Q: The target is 30S ribosomal protein S23: MAQLRFKDLDVWKVSMDLVVKVYEITREFPKSEQFGLASQLQRSAVSIPSNIAEGSGRGTRIDFAHFLDQARGSLLEVITQLEISRSLNYGDSDKIKAIQLEYEILGMRINALIKTIKDSKRIERSDLED

The starting minibinder is: MTKFGITEEQEKQLRQAINEMIDAQEAEGEGSEEDLQEALEDPLEENSIDNKEHNKIIRDVFDEVLEERNQ

Modelled complex:
């Protein structure tokens, strides 16, 4: 058991790629935003794979789903902060819209994963509770 | 760009996301097309900031994936 399970998750892999894209786009922001919006975007983007990894290491479905919910919260922050960036004309608008679409797609995948690990639709489950 | 106006990689990721959502719904035993569309609408809208272009792209690809799965 020497492998880190979260690295096998597609949602983690995609979230890591998107962190890189956020760092790339925030380099186009004004220098005055380096400790403002650029920093906020970067922190929110990093939070997504961090929560996925932490949840995957917890060992229960309920804990994993909880951390995936937190990752989804950070994902919505990134989408919003990217829209703020577009409203201020920071960065290339088409590139930012493409990144937003990719986050929306990631959000769909996180939602599907939460559903898979939480529910059987008719019968509540409770197998790895504390 | 694909026929949906997005890159081939973006369409691949979107199709994978859609298939994962459908698979999750079918594993719960609620596999009707109406149930799938209803379950998918709320998550899609919650992740979107009222972007009609993105909503149309997602909906169009979703419809195509559903048609392919029903064959």
């Amino acid at each position: 058991m020497a492998q880190l399970r979260f690295k096998d998750l597609d949602v983690w892999k995609v979230s890591m790629d998107l962190v890189v894209k956020v760092y790339e786009i925030t380099r186009e922001f004004p220098k005055s935003e380096q400790f403002g919006l650029a920093s906020q975007l970067q922190r929110s983007a990093v939070s997504i794979p961090s929560n996925i990894a932490e949840g995957s290491g917890r060992g229960t479905r309920i804990d994993f789903a909880h951390f995936l919910d937190q990752a989804r919260g950070s994902l919505l922050e990134v989408i919003t902060q990217l829209e703020i960036s577009r409203s201020l004309n920071y960065g290339d608008s088409d590139k930012i819209k493409a990144i937003q679409l990719e986050y929306e797609i990631l959000g769909m995948r996180i939602n599907a994963l939460i559903k898979t690990i939480k529910d059987s639709k008719r019968i509540e489950r409770s197998d790895l509770e504390d | 760009m694909t026929k949906f106006g997005i890159t081939e990689e973006q369409e691949k990721q979107l199709r994978q996301a859609i298939n994962e959502m459908i698979d999750a719904q079918e594993a719960e035993g609620e596999g009707s097309e109406e149930d799938l569309q209803e379950a998918l609408e709320d998550p899609l809208e919650e992740n979107s900031i009222d972007n009609k272009e993105h909503n149309k792209i997602i909906r169009d690809v979703f419809d195509e994936v559903l048609e392919e799965r029903n064959q």

A: Every structure and effect here comes from a prediction model, with no binding measurements behind it.

Q: What happens with binder swaps M21→L and A27→Q?

A: Predicted binding is essentially unchanged, so the starting design remains the running best. In helix 1, leucine keeps methionine's contact with target M108 and adds A112. Glutamine only grazes target T116 and D119, where alanine had no lasting contact.

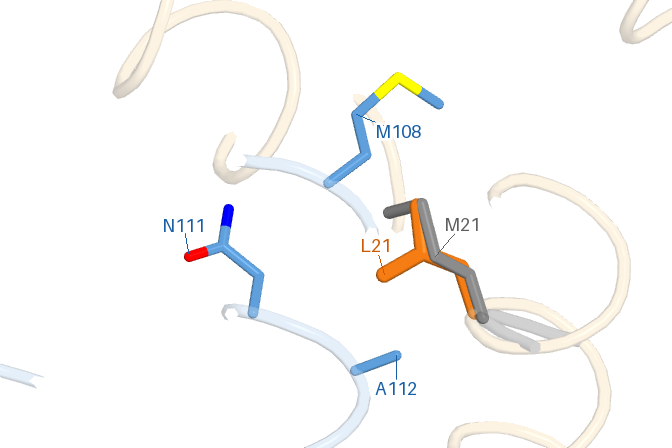
Binder M21→L beside target M108, N111 and A112, with the old side chain gray, the new one orange and target residues blue. In every panel, a dashed line is a polar contact in that particular model; only those that persist from model to model count as bonds in the text.

Q: What about I18→L with D50→G?

A: This mutant outperforms in silico and becomes the running best. Leucine in helix 1 settles against target M108, which isoleucine only brushed, and binder E30 gains a salt bridge to target K115. Loop position 50 has no stable contact either way. Closer hydrophobic packing may help, but neither swap is tested alone.

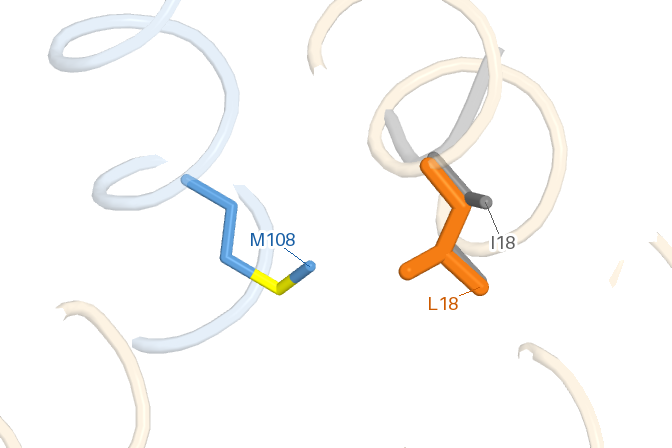
Binder I18→L beside target M108.

Q: And A24→S with H54→W?

A: A large predicted loss. In helix 3, histidine hydrogen-bonds to target E104 and the K97 backbone; tryptophan still touches K97 and L101 but makes neither bond. In helix 1, serine loosens alanine's contact with target K115. Both swaps are dropped.

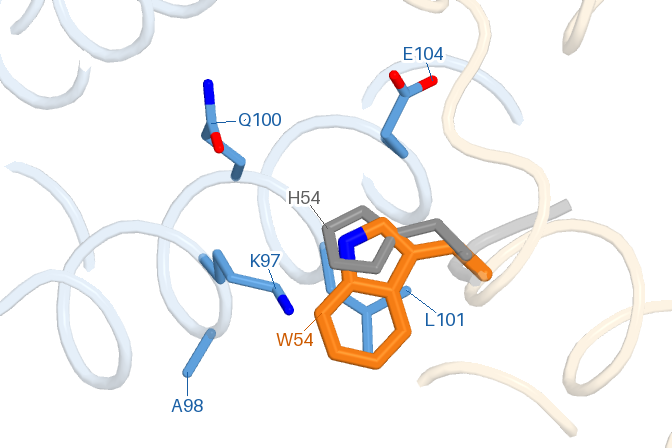
Binder H54→W among target K97, A98, Q100, L101 and E104.

Q: How do N47→M and I49→F fare?

A: The predicted effect is about neutral, and neither is kept. Position 47 in helix 2 trades target E104 for G107 and M108. Loop position 49 keeps target I79 and exchanges E83 for L76 and E104. The E30 salt bridge from the binder disappears, perhaps offsetting the new packing.

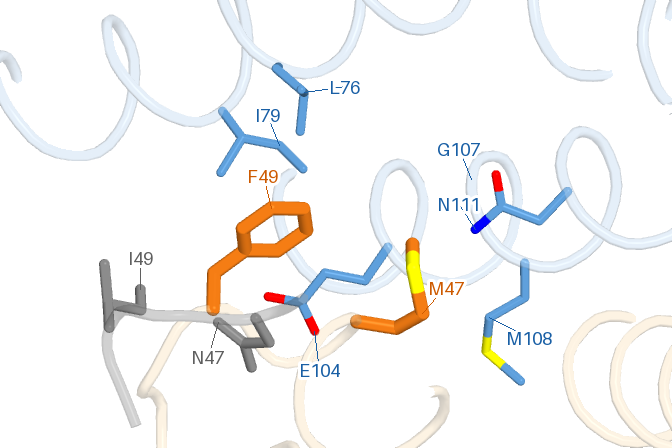
Binder N47→M and I49→F near target L76, I79, E104, G107 and M108, with the old binder overlaid on the new pose.

Q: What do Q13→M and D63→N do?

A: They leave predicted binding about level, and the running best stands. Methionine in helix 1 replaces a hydrogen bond to target R109 with packing against E102 and I105, possibly an even trade. Position 63 in helix 3 stays out of the interface.

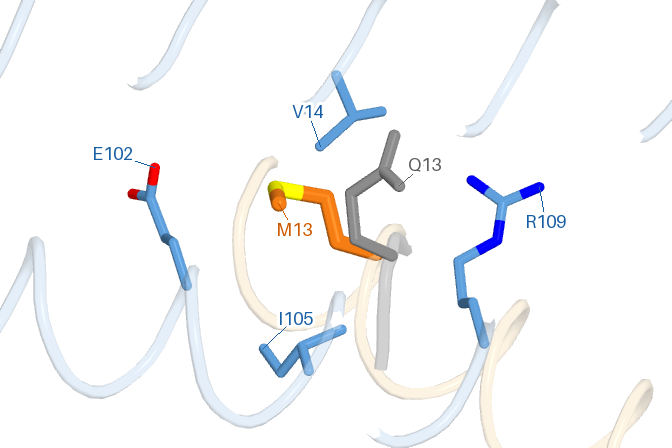
Binder Q13→M near target V14, E102, I105 and R109.

Q: And E46→A with I58→F?

A: There is no clear change in silico, so neither carries forward. Phenylalanine in helix 3 extends isoleucine's contact with target M108 to L101, E104 and I105. Alanine in helix 2, however, gives up a salt bridge to target R72 and a hydrogen bond to N111. The effects may cancel.

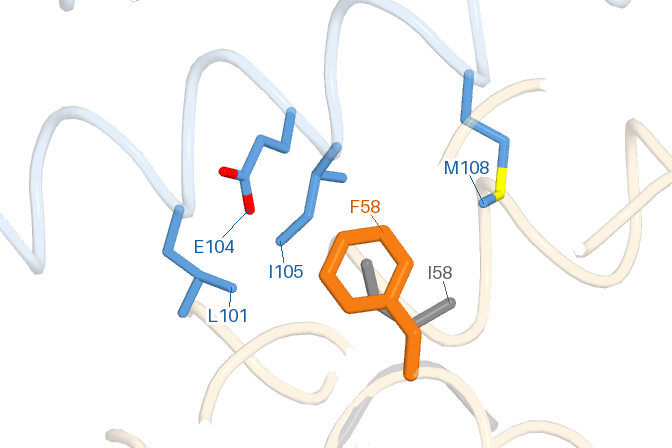
Binder I58→F beside target L101, E104, I105 and M108.

Q: What comes of E20→D and N47→R?

A: Predicted binding is reduced. Aspartate in helix 1 retains the salt bridge to target R109 and avoids the like charge of D10. Position 47 moves from target E104 to L76, a hydrophobic neighbor that may suit charged arginine poorly. Both swaps are discarded.

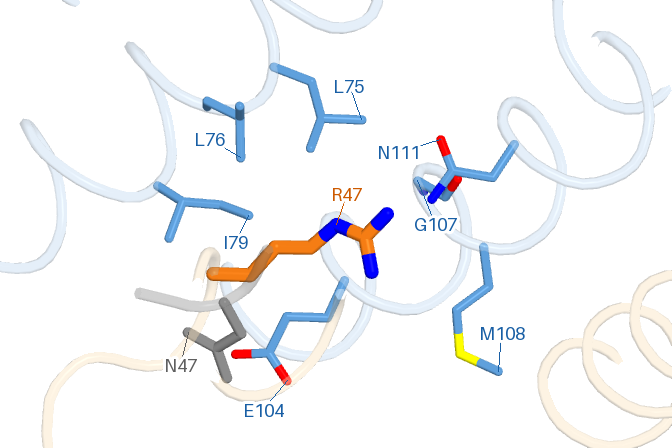
Binder N47→R near target L75, L76, I79 and E104.

Q: How about A17→S with E46→W?

A: This pair is predicted to destabilize the complex greatly. Serine in helix 1 leaves target M108 and R109 for I105. Tryptophan spreads over the target around L75, L76 and G107, but forfeits glutamate's bonds to R72 and N111. The binder shifts, and its Q10 and Q13 lose their hydrogen bonds to the target.

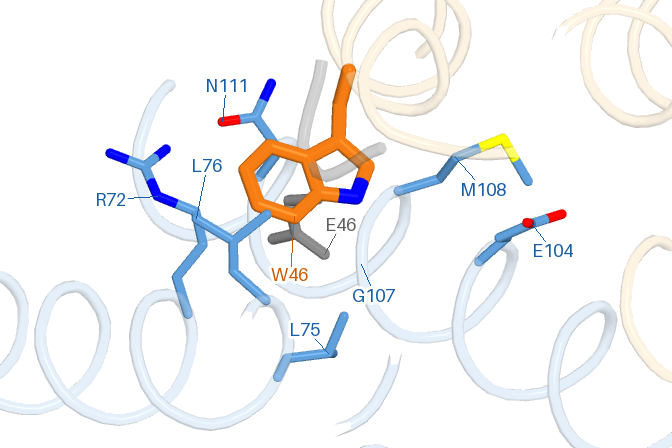
Binder E46→W near target R72, L75, L76, G107, M108 and N111, with the old binder overlaid on the new pose.

Q: And L40→Y with H54→D?

A: The predicted effect is strongly negative. Tyrosine in helix 2 firms up a faint contact with target M108. Aspartate loses both of histidine's hydrogen bonds and puts negative charge beside target E104, so repulsion plausibly contributes.

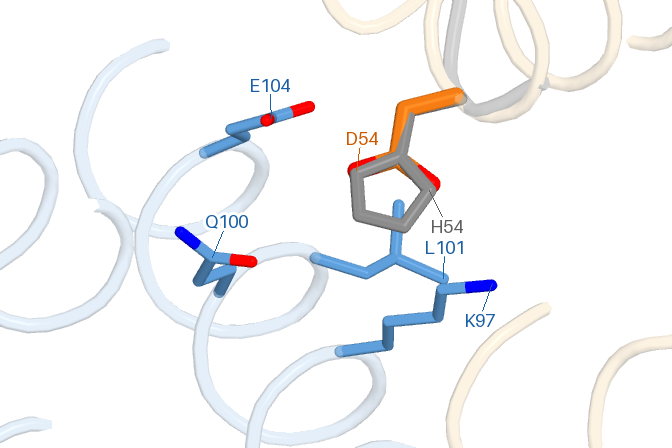
Binder H54→D beside target K97, Q100, L101 and E104.

Q: What follows from A24→E and Q25→S?

A: The mutant underperforms in silico. Glutamate keeps the contact with target K115 and hydrogen-bonds to T116, but approaches the negatively charged D119. Next door in helix 1, serine loses glutamine's contact with target K115, and binder E30 loses its salt bridge to that lysine.

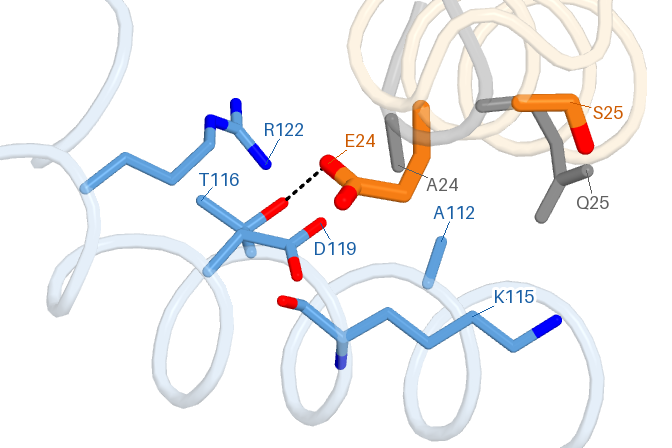
Binder A24→E and Q25→S near target A112, K115, T116, D119 and R122.

Q: What if E20→D comes with A24→I?

A: That gives a predicted loss. Aspartate again pairs with target R109, while position 24 moves from target K115 to A112, and binder A17 parts from target M108. Isoleucine may fit less well than alanine, although E20→D appears in both this mutant and an earlier loss.

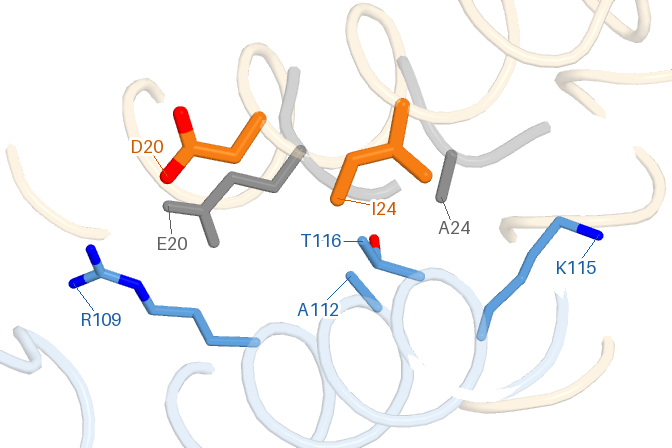
Binder A24→I and E20→D beside target R109, A112, K115 and T116.

Q: How do Q10→I and N47→F fare?

A: Predicted binding is improved, making this the running best. Where asparagine touched only target E104, phenylalanine also reaches R72, L75, L76, I79, G107 and N111. Isoleucine in helix 1 gives up a hydrogen bond to target E102 but stays against it and adds L101. The aromatic ring may fill its partly hydrophobic patch better than methionine or arginine did, though either swap could be responsible.

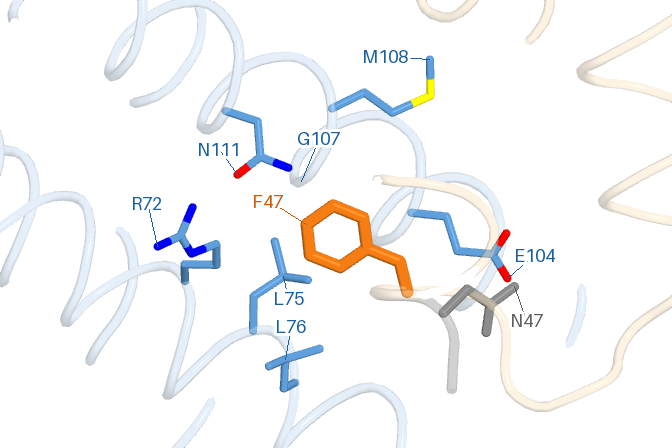
Binder N47→F among target R72, L75, L76, E104, G107, M108 and N111.

Q: What about A27→W with I58→Y?

A: It underperforms badly in silico. Tryptophan, like alanine, finds no lasting partner. Tyrosine keeps target L101, adds M108 and hydrogen-bonds to E104, yet binder Q13 and E30 lose their bonds to target R109 and K115. The local contacts do not explain so large a drop.

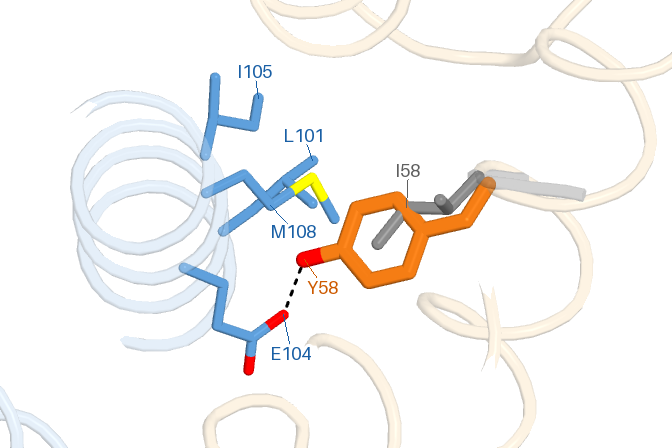
Binder I58→Y beside target L101, E104, I105 and M108.

Q: And Q13→Y with H54→Y?

A: The predicted effect is negative. Binder Y13 loses the hydrogen bond to target R109 and only skims E102 and I105. Binder Y54 preserves the bond to the target's K97 backbone but not to E104. Every replacement for histidine has lost that E104 bond, suggesting it matters.

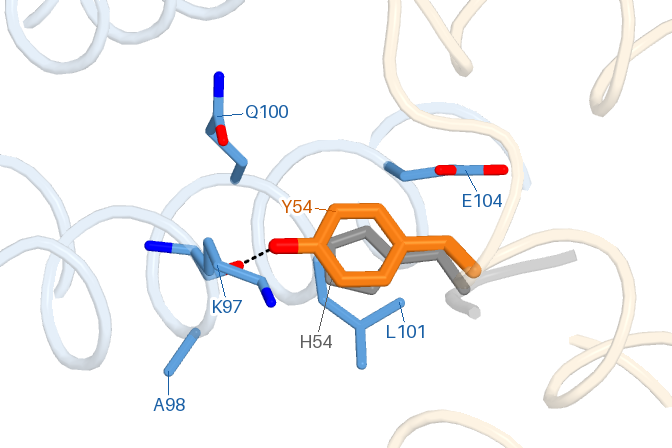
Binder H54→Y among target K97, A98, Q100, L101 and E104.

Q: What do I6→V and L14→F do?

A: Predicted binding is sharply reduced. Loop position 6 grazes target L101 either way. In helix 1, phenylalanine keeps target I105 but exchanges M108 for L101, while binder Q13 loses its hydrogen bond and binder A17 and I58 lose packing contacts. The larger ring may disturb its neighbors' fit.

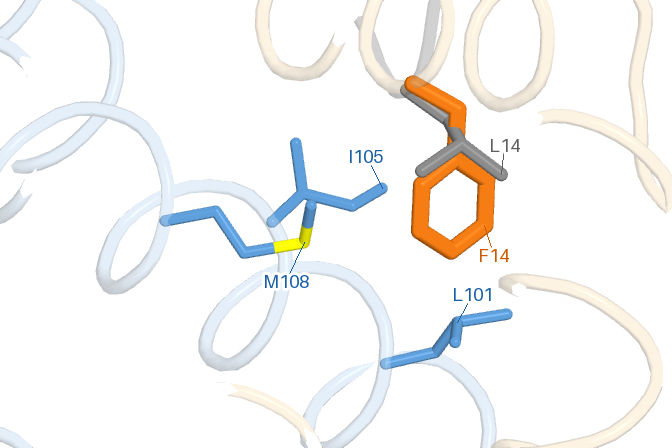
Binder L14→F beside target L101, I105 and M108.

Q: How about M21→L with I58→R?

A: These are predicted to destabilize the complex. Leucine rests against target M108, N111 and A112, where methionine only brushed A112. Arginine leaves target L101 for M108 and a salt bridge with E104, but binder E30 and E53 lose their own bridges. Since M21→L was in a neutral mutant earlier, arginine is the likelier cause.

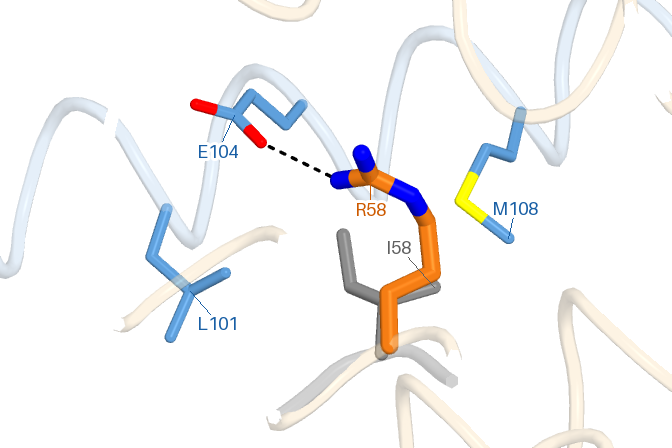
Binder I58→R beside target L101, E104 and M108.

Q: And E28→A with P43→N?

A: A predicted gain, and both join the running best. Alanine in helix 1 sacrifices a salt bridge to target K115 but removes a negative charge near D119 while still touching it. Asparagine in helix 2 keeps proline's contact with target M108 and adds a hydrogen bond to N111. Less repulsion, the new bond, or both could account for it.

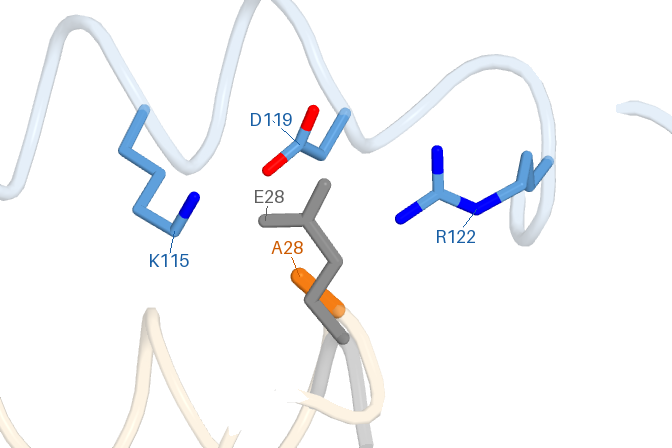
Binder E28→A near target K115, D119 and R122.

Q: Which design is best overall?

A: The one carrying Q10→I, I18→L, E28→A, P43→N, N47→F and D50→G. It far outperforms the start in silico, and its interface is predicted with confidence.

Its sequence is: MTKFGITEEIEKQLRQALNEMIDAQEAAGEGSEEDLQEALEDNLEEFSIGNKEHNKIIRDVFDEVLEERNQ

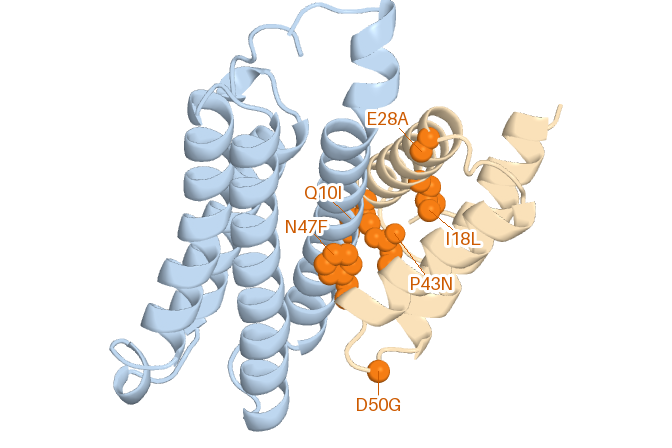
The final complex, with the target pale blue, the binder pale orange and side chains that differ from the start as orange spheres.

Q: What does this target want from a binder?

A: The predictions favor a hydrophobic center, with binder I10, L14, L18 and I58 covering target L101, I105 and M108, and an aromatic ring at binder position 47 against target L75, L76 and I79.

Around it, they favor matched polar groups. Binder H54 bonds to target E104 and the K97 backbone, and binder Q13 and N43 to target R109 and N111, respectively. Acidic binder residues E20, E30, E46 and E53 pair with target R109, K115, R72 and K97. Small alanines suit binder positions 17, 24 and 28.

Because swaps came in pairs, single-position lessons are inferences. Still, the predictions argue against replacing binder H54, enlarging position 14, placing tryptophan at 46, arginine at 47 or 58, or tyrosine at 58, and bringing acidic side chains close to target D119.